The binder covered a surface made mostly of loops on its target, a DUF4412 domain-containing protein from Bacteroidota. Lysines and other charged residues were scattered across this site, alongside nonpolar side chains and stretches of backbone available for hydrogen bonding.

The target sequence was: MKNVFIFILMLLSASTMSYSQQASLTIINKSEREMTTKVMQGTEKKSTLHKTVTIAPKGKELIYFSETGRYFTKTMAVLLSKDTLTLNDTLYSKGTPFEVIADSKRGYSNITMKFIVKESKKPILDGSFPITRKEYDEN

The starting design, an 89-residue minibinder, was: SEDEEEAESMRNFLINEGFTGEAREISQRMIAVLDNEDDPAAAIASLRELLAEAEARAADPDVSPDEREDFEVLVSVARYMIERYERQQ

Structure prediction before any mutation:
């Protein structure tokens, strides 16, 4: 019994060390909207898709990175209509670019972002820039 | 450059959003920062003043709900602009 407990502790410790040796982004969705976030690598004009994540209302998601580089997010945030005959309310936005370091010599970035939506007739993802569906869909 | 293209994109958004009244005046002053301020520290200082003005208007009980929505958009955009300039320092 003691040997099994020690083994389990070593496995948990190794898992923790593995996460600390990777660059990561945690996105915390503080809103009532379902968010689909594209993490883009590069610049707003020339970028490639790194990862797409769906983040439940009030949920969070973790994204890992293997390459040092410049990244930004594009988010589609949907508020489902529950008590009306109206269509779902959808917004699209982009975040500011950020640097990720994923390099054994330079280290590993661990970034946390809190996504907050100010709900109104003109909903806005706080601290982000509104974009069109076309701009979101590109890539 | 990429910064110039982003400035043009932000400028076009602020023009095309169709703000009115005091919100339009704030948006025009934000555009003036984009057009005229080359020093990131000075741009940040100007934008922080505009951010505070928009926040105060959004909190004002005499501001209509529609006007408050416009000021809240300006608050978000001002924070976005400040963050972009901060990375240039």
């Amino acid at each position: 019994m003691k040997n099994v407990f020690i083994f389990i502790l070593m496995l948990l410790s190794a898992s923790t060390m593995s996460y600390s040796q990777q660059a990561s982004l945690t996105i915390i969705n503080k809103s009532e909207r379902e968010m689909t976030t594209k993490v883009m690598q590069g610049t707003e004009k020339k970028s490639t898709l790194h990862k797409t994540v769906t983040i439940a209302p009030k949920g969070k998601e973790l994204i890992y990175f293997s390459e040092t580089g410049r990244y930004f997010t594009k988010t589609m945030a949907v508020l489902l209509s529950k008590d009306t005959l109206t269509l779902n309310d959808t917004l699209y936005s982009k975040g500011t670019p950020f640097e990720v370091i994923a390099d054994s010599k330079r280290g590993y970035s661990n970034i946390t972002m809190k996504f907050i939506v100010k709900e109104s007739k003109k909903p806005i993802l706080d601290g982000s820039f509104p974009i069109t569906r076309k701009e979101y869909d590109e890539n | 450059s990429e910064d110039e293209e982003e400035a043009e994109s932000m400028r076009n958004f602020l023009i095309n959003e169709g703000f009115t009244g005091e919100a339009r005046e704030i948006s025009q002053r934000m555009i003036a920062v984009l057009d005229n301020e080359d020093d990131p520290a000075a741009a940040i200082a100007s934008l922080r003043e505009l951010l505070a003005e928009a926040e105060a208007r959004a909190a004002d009980p005499d501001v209509s709900p529609d006007e408050r929505e416009d000021f809240e958009v300006l608050v978000s955009v001002a924070r976005y602009m400040i963050e972009r300039y901060e990375r240039q320092q």

The binder met the target with helices 1 and 4. Helix 1 reached from the target's T43 and K45 to its F129, P130 and K122, while helix 4 lay along target loop residues K118 to F129 and G95 to P97. Each round made one or more swaps in the parent sequence, meaning the best design up to that point. All structures and outcomes here were computed, with a modelled interface rather than an experiment deciding each verdict.

Round 1 made F13A+Y80V: probably a much worse binder, by prediction. The binder's F13, in helix 1, had rested against target F129 and P130, and its Y80, in helix 4, against target G95, T96, S128 and F129. The variant could not be placed reliably on the target. Losing both aromatic rings plausibly stripped away the packing around target F129, though the effects of the two swaps could not be separated.

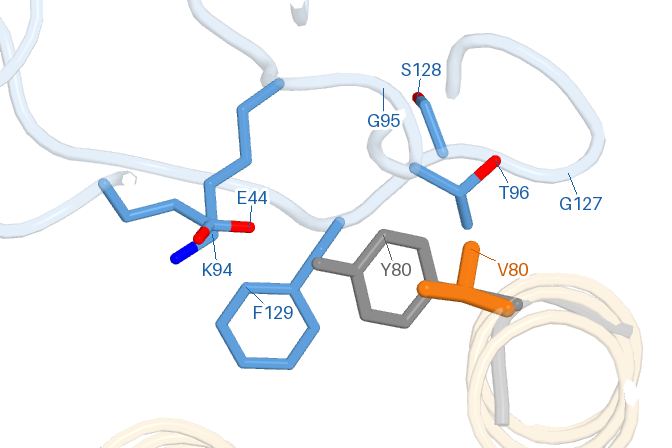
Y80V is laid onto the earlier design's pose, with the old side chain gray, the new one orange and target residues, including G95, T96 and F129, blue. Only one of the repeated predictions is pictured each time, with dashes for its possible hydrogen bonds; the discussion ignores those that don't recur across predictions.

Round 2 gave the mutant E83V+R87E, and predicted target binding was greatly enhanced. Both positions lay late in helix 4. V83 gave up the glutamate's hydrogen bond to target T96 but stayed against that residue, whose methyl group suits a small nonpolar neighbour. E87 lost the arginine's hydrogen bonds to target T96 and the P97 backbone, kept touching P97, and formed a salt bridge with target R70. Nearby, binder R84 lost contact with target T96, and in helix 1, E2 gained contact with target K45. Better charge matching or nonpolar packing could have produced the gain, but neither swap was tested alone. Both entered the parent sequence.

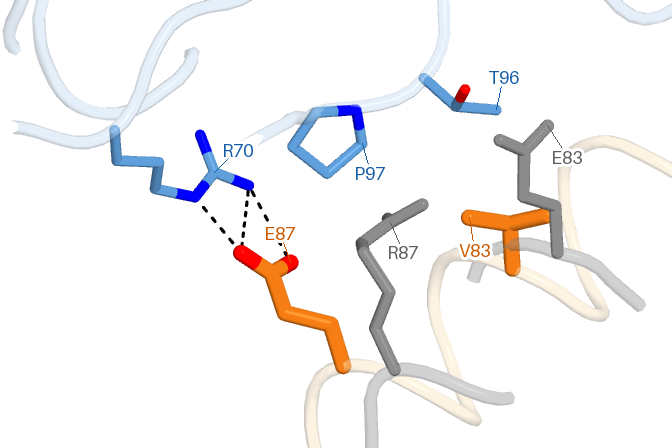
R87E and E83V are shown with target R70, T96 and P97.

Per the model, Y80R in round 3 probably impaired recognition of the target severely. In the updated parent sequence, the tyrosine was nestled among target K94, G95, T96, S128 and F129; with arginine, no dependable complex emerged. A flexible, positive side chain was presumably a poor substitute for an aromatic ring, especially beside a target lysine.

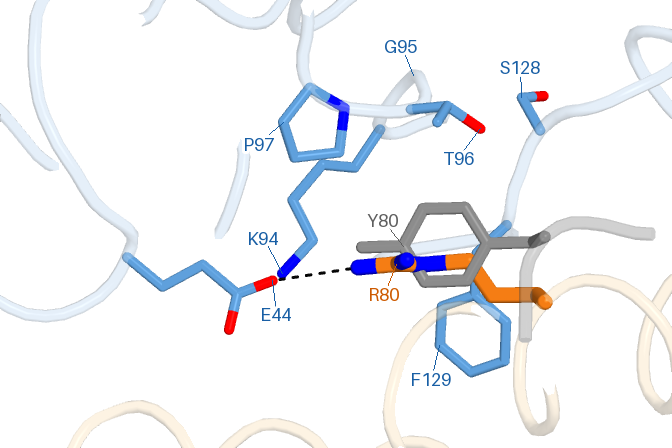
Y80R is shown among target residues including K94, T96, P97 and F129.

Round 4 brought E17D+Y80W, predicted to be a far worse binder. E17, in helix 1, had formed a salt bridge with target K122, and aspartate offered the same charge with less reach. Tryptophan kept binder position 80 aromatic but made it bulkier. The variant's placement was uncertain, so a stretched charge pair and a crowded ring both remained possible causes.

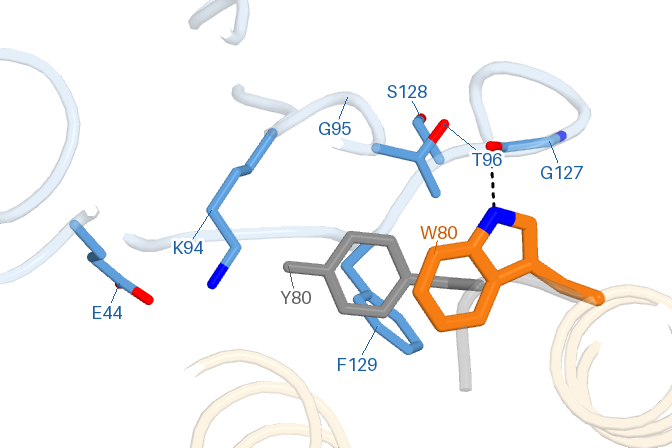
Y80W appears beside target K94, G95, T96, S128 and F129.

In round 5 the mutant was F13Y, and modelled target binding was enhanced. The new tyrosine in helix 1 lay against target F129 and P130, just as the phenylalanine had. It preserved the ring while adding a polar hydroxyl, but no new contact appeared to explain the gain. F13Y joined E83V and R87E in the parent sequence.

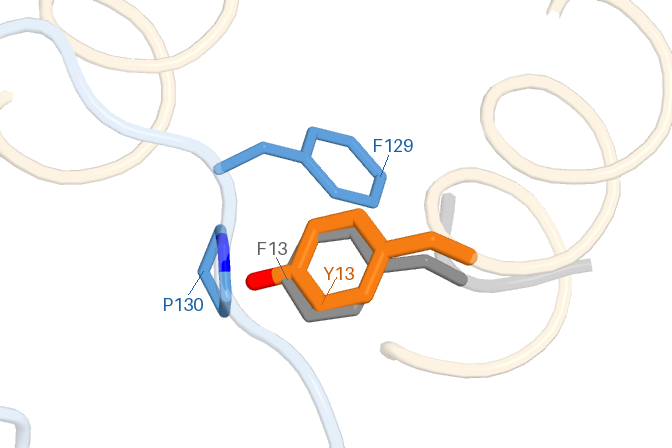
F13Y is drawn with target F129 and P130.

According to the model, round 6's D66W probably impaired recognition of the target. In the parent sequence, this helix 4 aspartate only grazed target K121, and the tryptophan found no consistent partner at all. The swap may have removed a loose attraction to the lysine while leaving a large nonpolar ring with nothing to cover it.

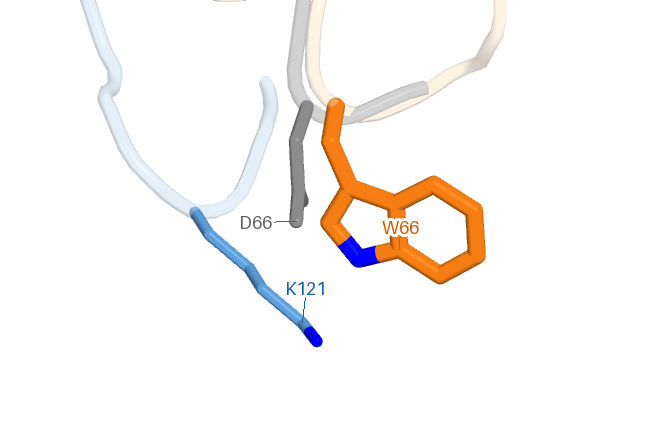
D66W is shown with target K121.

Round 7 made S76R: by prediction, probably a far worse binder. The binder's S76, in helix 4, had touched target I124 and hydrogen-bonded to the backbone of target L125, G127 and S128. The arginine variant had no trustworthy docked arrangement. Serine is short, so its hydroxyl reaches a neighbouring backbone only at close range, which probably left little room for arginine.

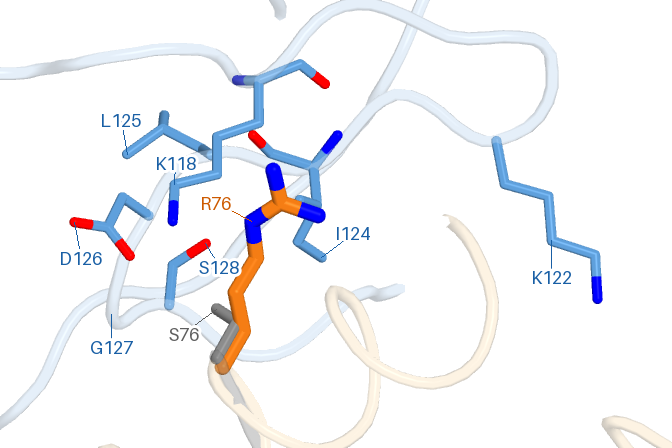
S76R is laid onto the earlier design's pose near target I124, L125, G127 and S128.

Round 8 produced the mutant Y80H, with computed target binding greatly diminished. The tyrosine had spanned the target's K94 to T96 segment and its S128 and F129, whereas the histidine variant could not be positioned with confidence. Histidine is also a flat ring, but it is smaller and more polar, and it may have been unable to fill the same space.

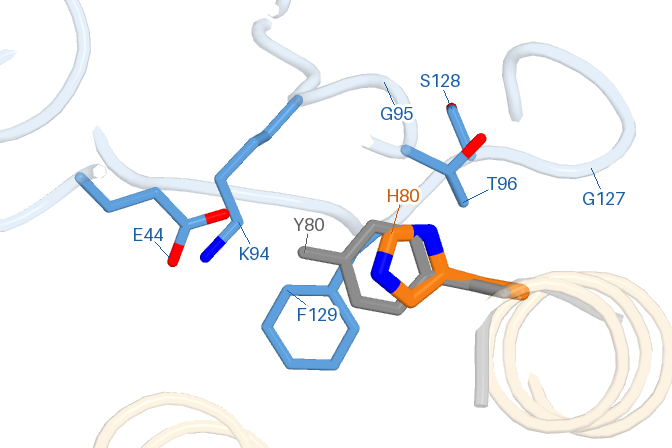
Y80H is pictured with target K94, G95, T96, S128 and F129.

Per the model, E6Q in round 9 probably did great harm to recognition of the target. E6, in helix 1, had formed a salt bridge with target K94. Glutamine made a hydrogen bond there instead and also touched target E44. Meanwhile, binder E2 gained a hydrogen bond to the backbone of target E44 but came close to its like charge, and binder E72 lost a salt bridge with target K118. Because glutamine is nearly the same size as glutamate, the result suggested that the negative charge itself mattered.

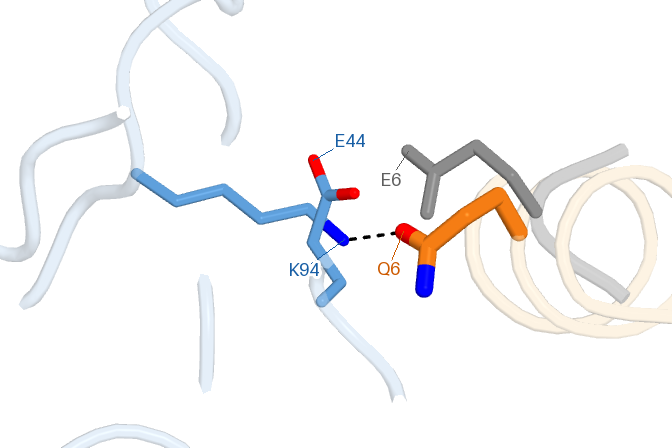
E6Q is shown with target E44 and K94.

Round 10 made E87I, probably a neutral change for predicted binding. Isoleucine stayed against target P97 but could not keep the salt bridge to target R70. Binder E2 picked up a salt bridge with that arginine while losing its hydrogen bond to target T43, an exchange that may have compensated. A negative charge at binder position 87 therefore seemed dispensable, though the parent sequence retained E87.

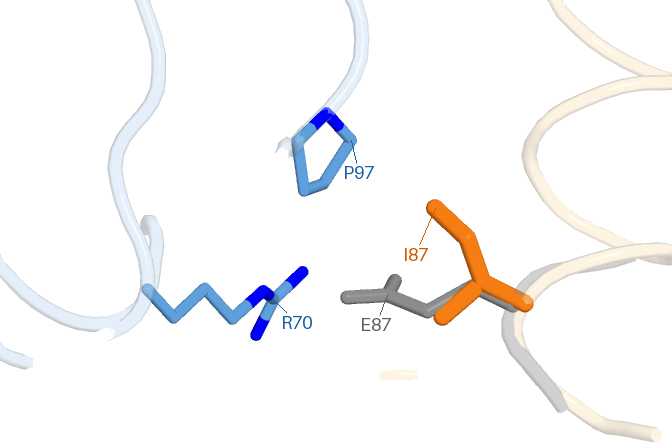
E87I appears alongside target R70 and P97.

The mutant in round 11 was E69D+S76L, and predicted target binding fell sharply. E69, in helix 4, had lain along target S120, K121 and K122 and hydrogen-bonded to the K121 backbone; the shorter aspartate reached only S120. L76 touched target K118 and I124 but made none of the serine's backbone hydrogen bonds. Binder R79 also lost its salt bridge to target D126, and binder Y80 slipped away from target K94 and G95. Either swap could have unsettled the helix.

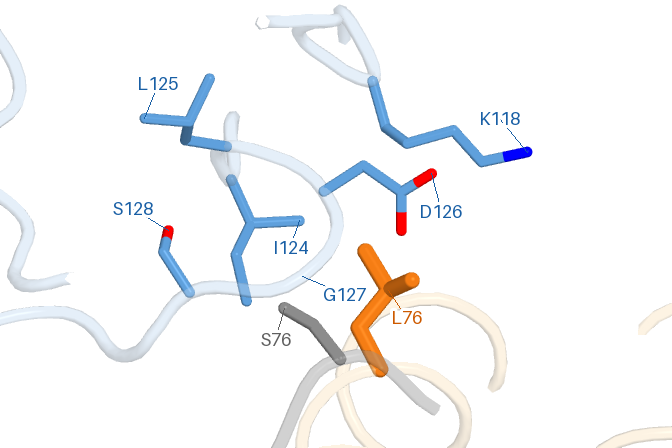
S76L is drawn with target K118 and the stretch from I124 to S128.

In the model, round 12's E2Q+S76D probably impaired recognition of the target badly. The binder's E2 had hydrogen-bonded to target T43 and touched T43 and K45, but the variant gave no reliable structure for comparison. Aspartate at binder position 76, although fairly small, normally cannot donate a hydrogen bond as serine does, and its charge would be costly to bury against the target backbone. That offered one explanation, without excluding a contribution from E2Q.

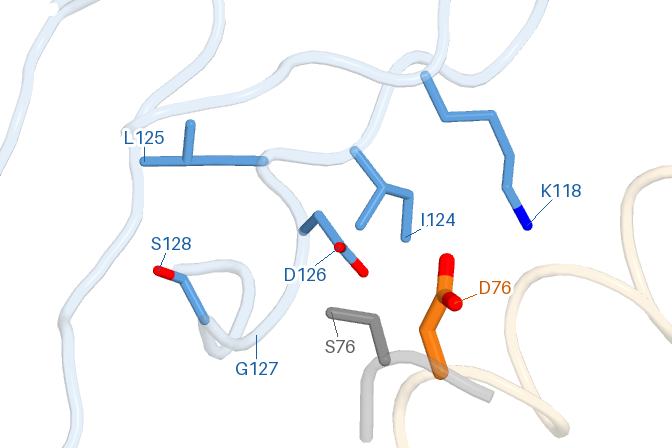
S76D is shown near target I124, L125, D126, G127 and S128.

Round 13 brought Y13L+S76E, expected to be a much worse binder. Leucine removed the binder ring that had covered target F129 and P130, while glutamate put a longer, negative side chain near the target loop carrying D126. No convincing bound arrangement was found. Lost packing in helix 1, crowding or repulsion in helix 4, or some mixture could have been responsible.

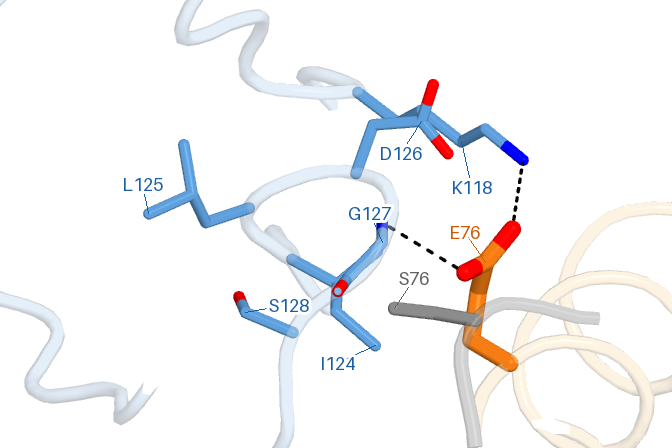
S76E is pictured beside target K118 and residues I124 to S128.

For round 14's mutant, S76M, modelled target binding was strongly diminished. Methionine touched target I124 and D126, but the hydrogen bonds to the loop backbone disappeared. As in round 11, binder R79 lost its salt bridge with target D126, and binder Y80 lost target K94 and G95. Here a single swap produced those losses, suggesting that extra bulk at position 76 disturbed the seating of the next helical turn.

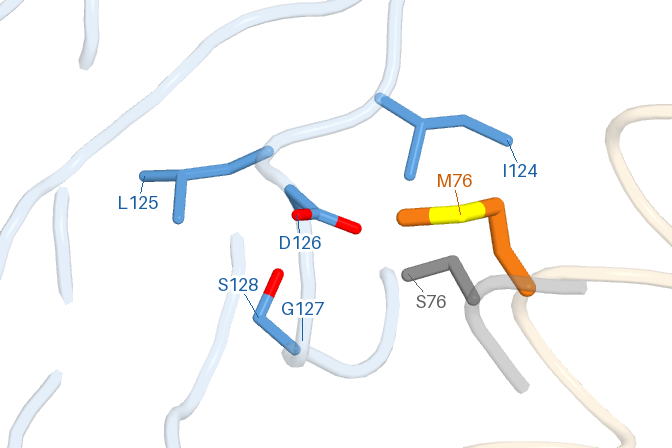
S76M appears with target I124, L125, D126, G127 and S128.

Per the model, S76L+E87R in round 15 probably weakened recognition of the target greatly. Leucine again removed the binder's serine hydroxyl, and restoring the original arginine at position 87 placed a positive charge where glutamate had paired with target R70. The resulting complex was too uncertain to read. Earlier rounds made the loss of serine a likely contributor, but the arginine's share was unknown.

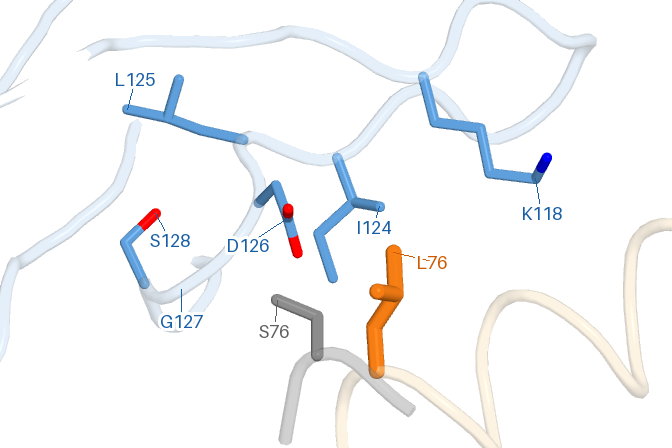
S76L is shown with target residues including K118, I124, G127 and S128.

Round 16 made Y80I: probably a far worse binder in the prediction. The tyrosine's broad contact with target K94, G95, T96, S128 and F129 gave way to an unresolved placement. Isoleucine is nonpolar but short and branched, so hydrophobic character alone apparently could not replace the tyrosine's reach and flat shape.

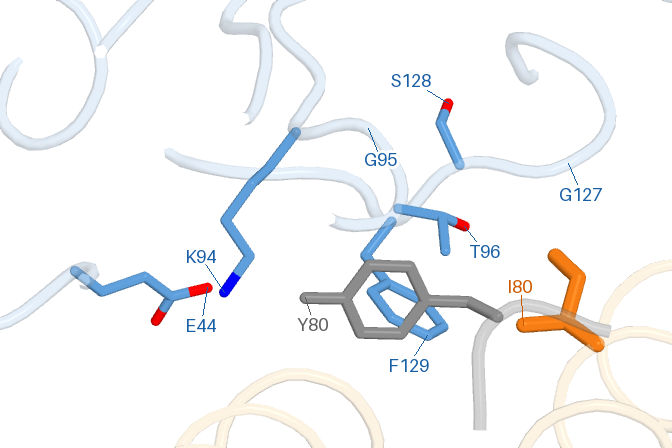
Y80I is drawn among target K94, G95, T96, S128 and F129.

Round 17 yielded the mutant R79Y+E87P, and computed target binding was much diminished. Binder R79 had formed a salt bridge with target D126 despite lying near the positive target K118; tyrosine instead leaned on target G127. Proline at binder position 87 kept neither the salt bridge to target R70 nor the contact with target P97. Since isoleucine had been tolerated there without that bridge, likelier causes were the lost D126 pairing, the lost P97 packing or proline's tendency to disrupt helices.

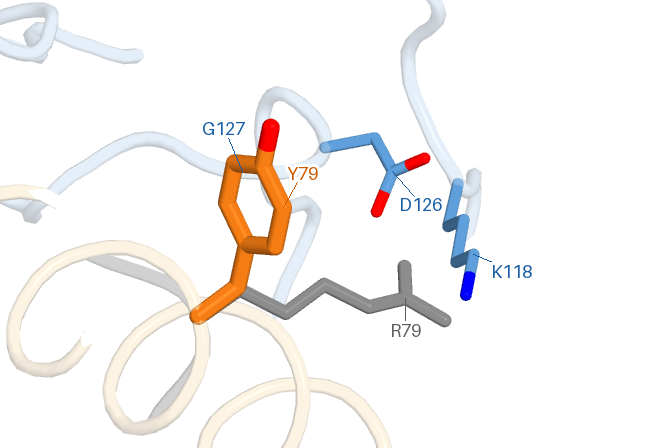
R79Y is shown with target K118, D126 and G127.

By the model's account, E6V+E69R in round 18 probably impaired recognition of the target severely. Valine removed the binder charge that had paired with target K94, and arginine introduced a positive charge where glutamate had lain along target S120, K121 and K122. The variant had no credible placement. Both swaps plausibly worsened the match to the target's lysines, though neither was isolated.

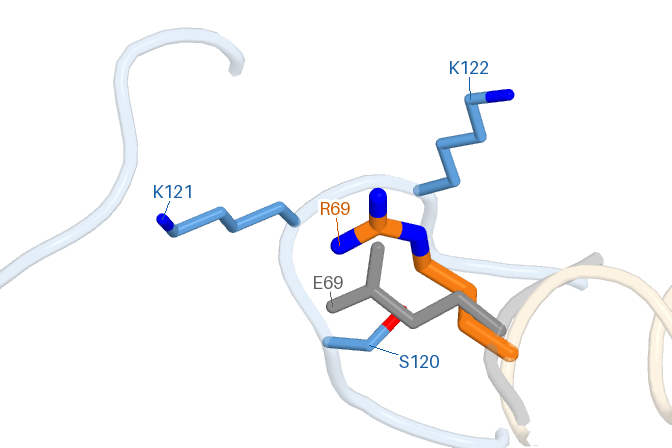
E69R appears beside target S120, K121 and K122.

The best design overall was the parent sequence established in round 5, carrying F13Y+E83V+R87E. Its interface was modelled with confidence, and it was predicted to bind far better than the starting design.

Its sequence was: SEDEEEAESMRNYLINEGFTGEAREISQRMIAVLDNEDDPAAAIASLRELLAEAEARAADPDVSPDEREDFEVLVSVARYMIVRYEEQQ

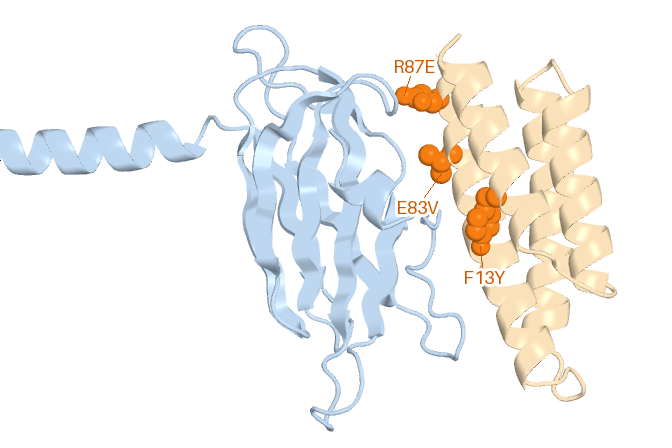
The whole final complex is shown with the target pale blue, the binder pale orange and the side chains changed by F13Y+E83V+R87E as orange spheres.

Taken together, the predictions favored a binder anchored by S76 and Y80 in helix 4. Position 76 called for a small hydroxyl side chain able to hydrogen-bond to the backbone of target L125, G127 and S128, and position 80 for a tyrosine lying between target K94 to T96 and F129. Every variant that replaced either fared far worse, including the single swaps to arginine or methionine at 76 and to arginine, histidine or isoleucine at 80. In helix 1, the predictions favored a negative charge at position 6 facing target K94, and tyrosine over phenylalanine at position 13 against target F129 and P130.

Late in helix 4, the favored pair was V83 against target T96 and E87 against target P97 and R70, with isoleucine serving about as well at 87. Keeping binder E17 and E69 near the target's lysines, and binder R79 opposite target D126, was consistent with the results, although those positions changed only in combined swaps. The predictions argued against adding bulk at 76, replacing the tyrosine at 80, neutralizing position 6 or putting tryptophan at the peripheral position 66, and, less certainly, against proline at 87 or new positive charges facing the target's lysines and arginine.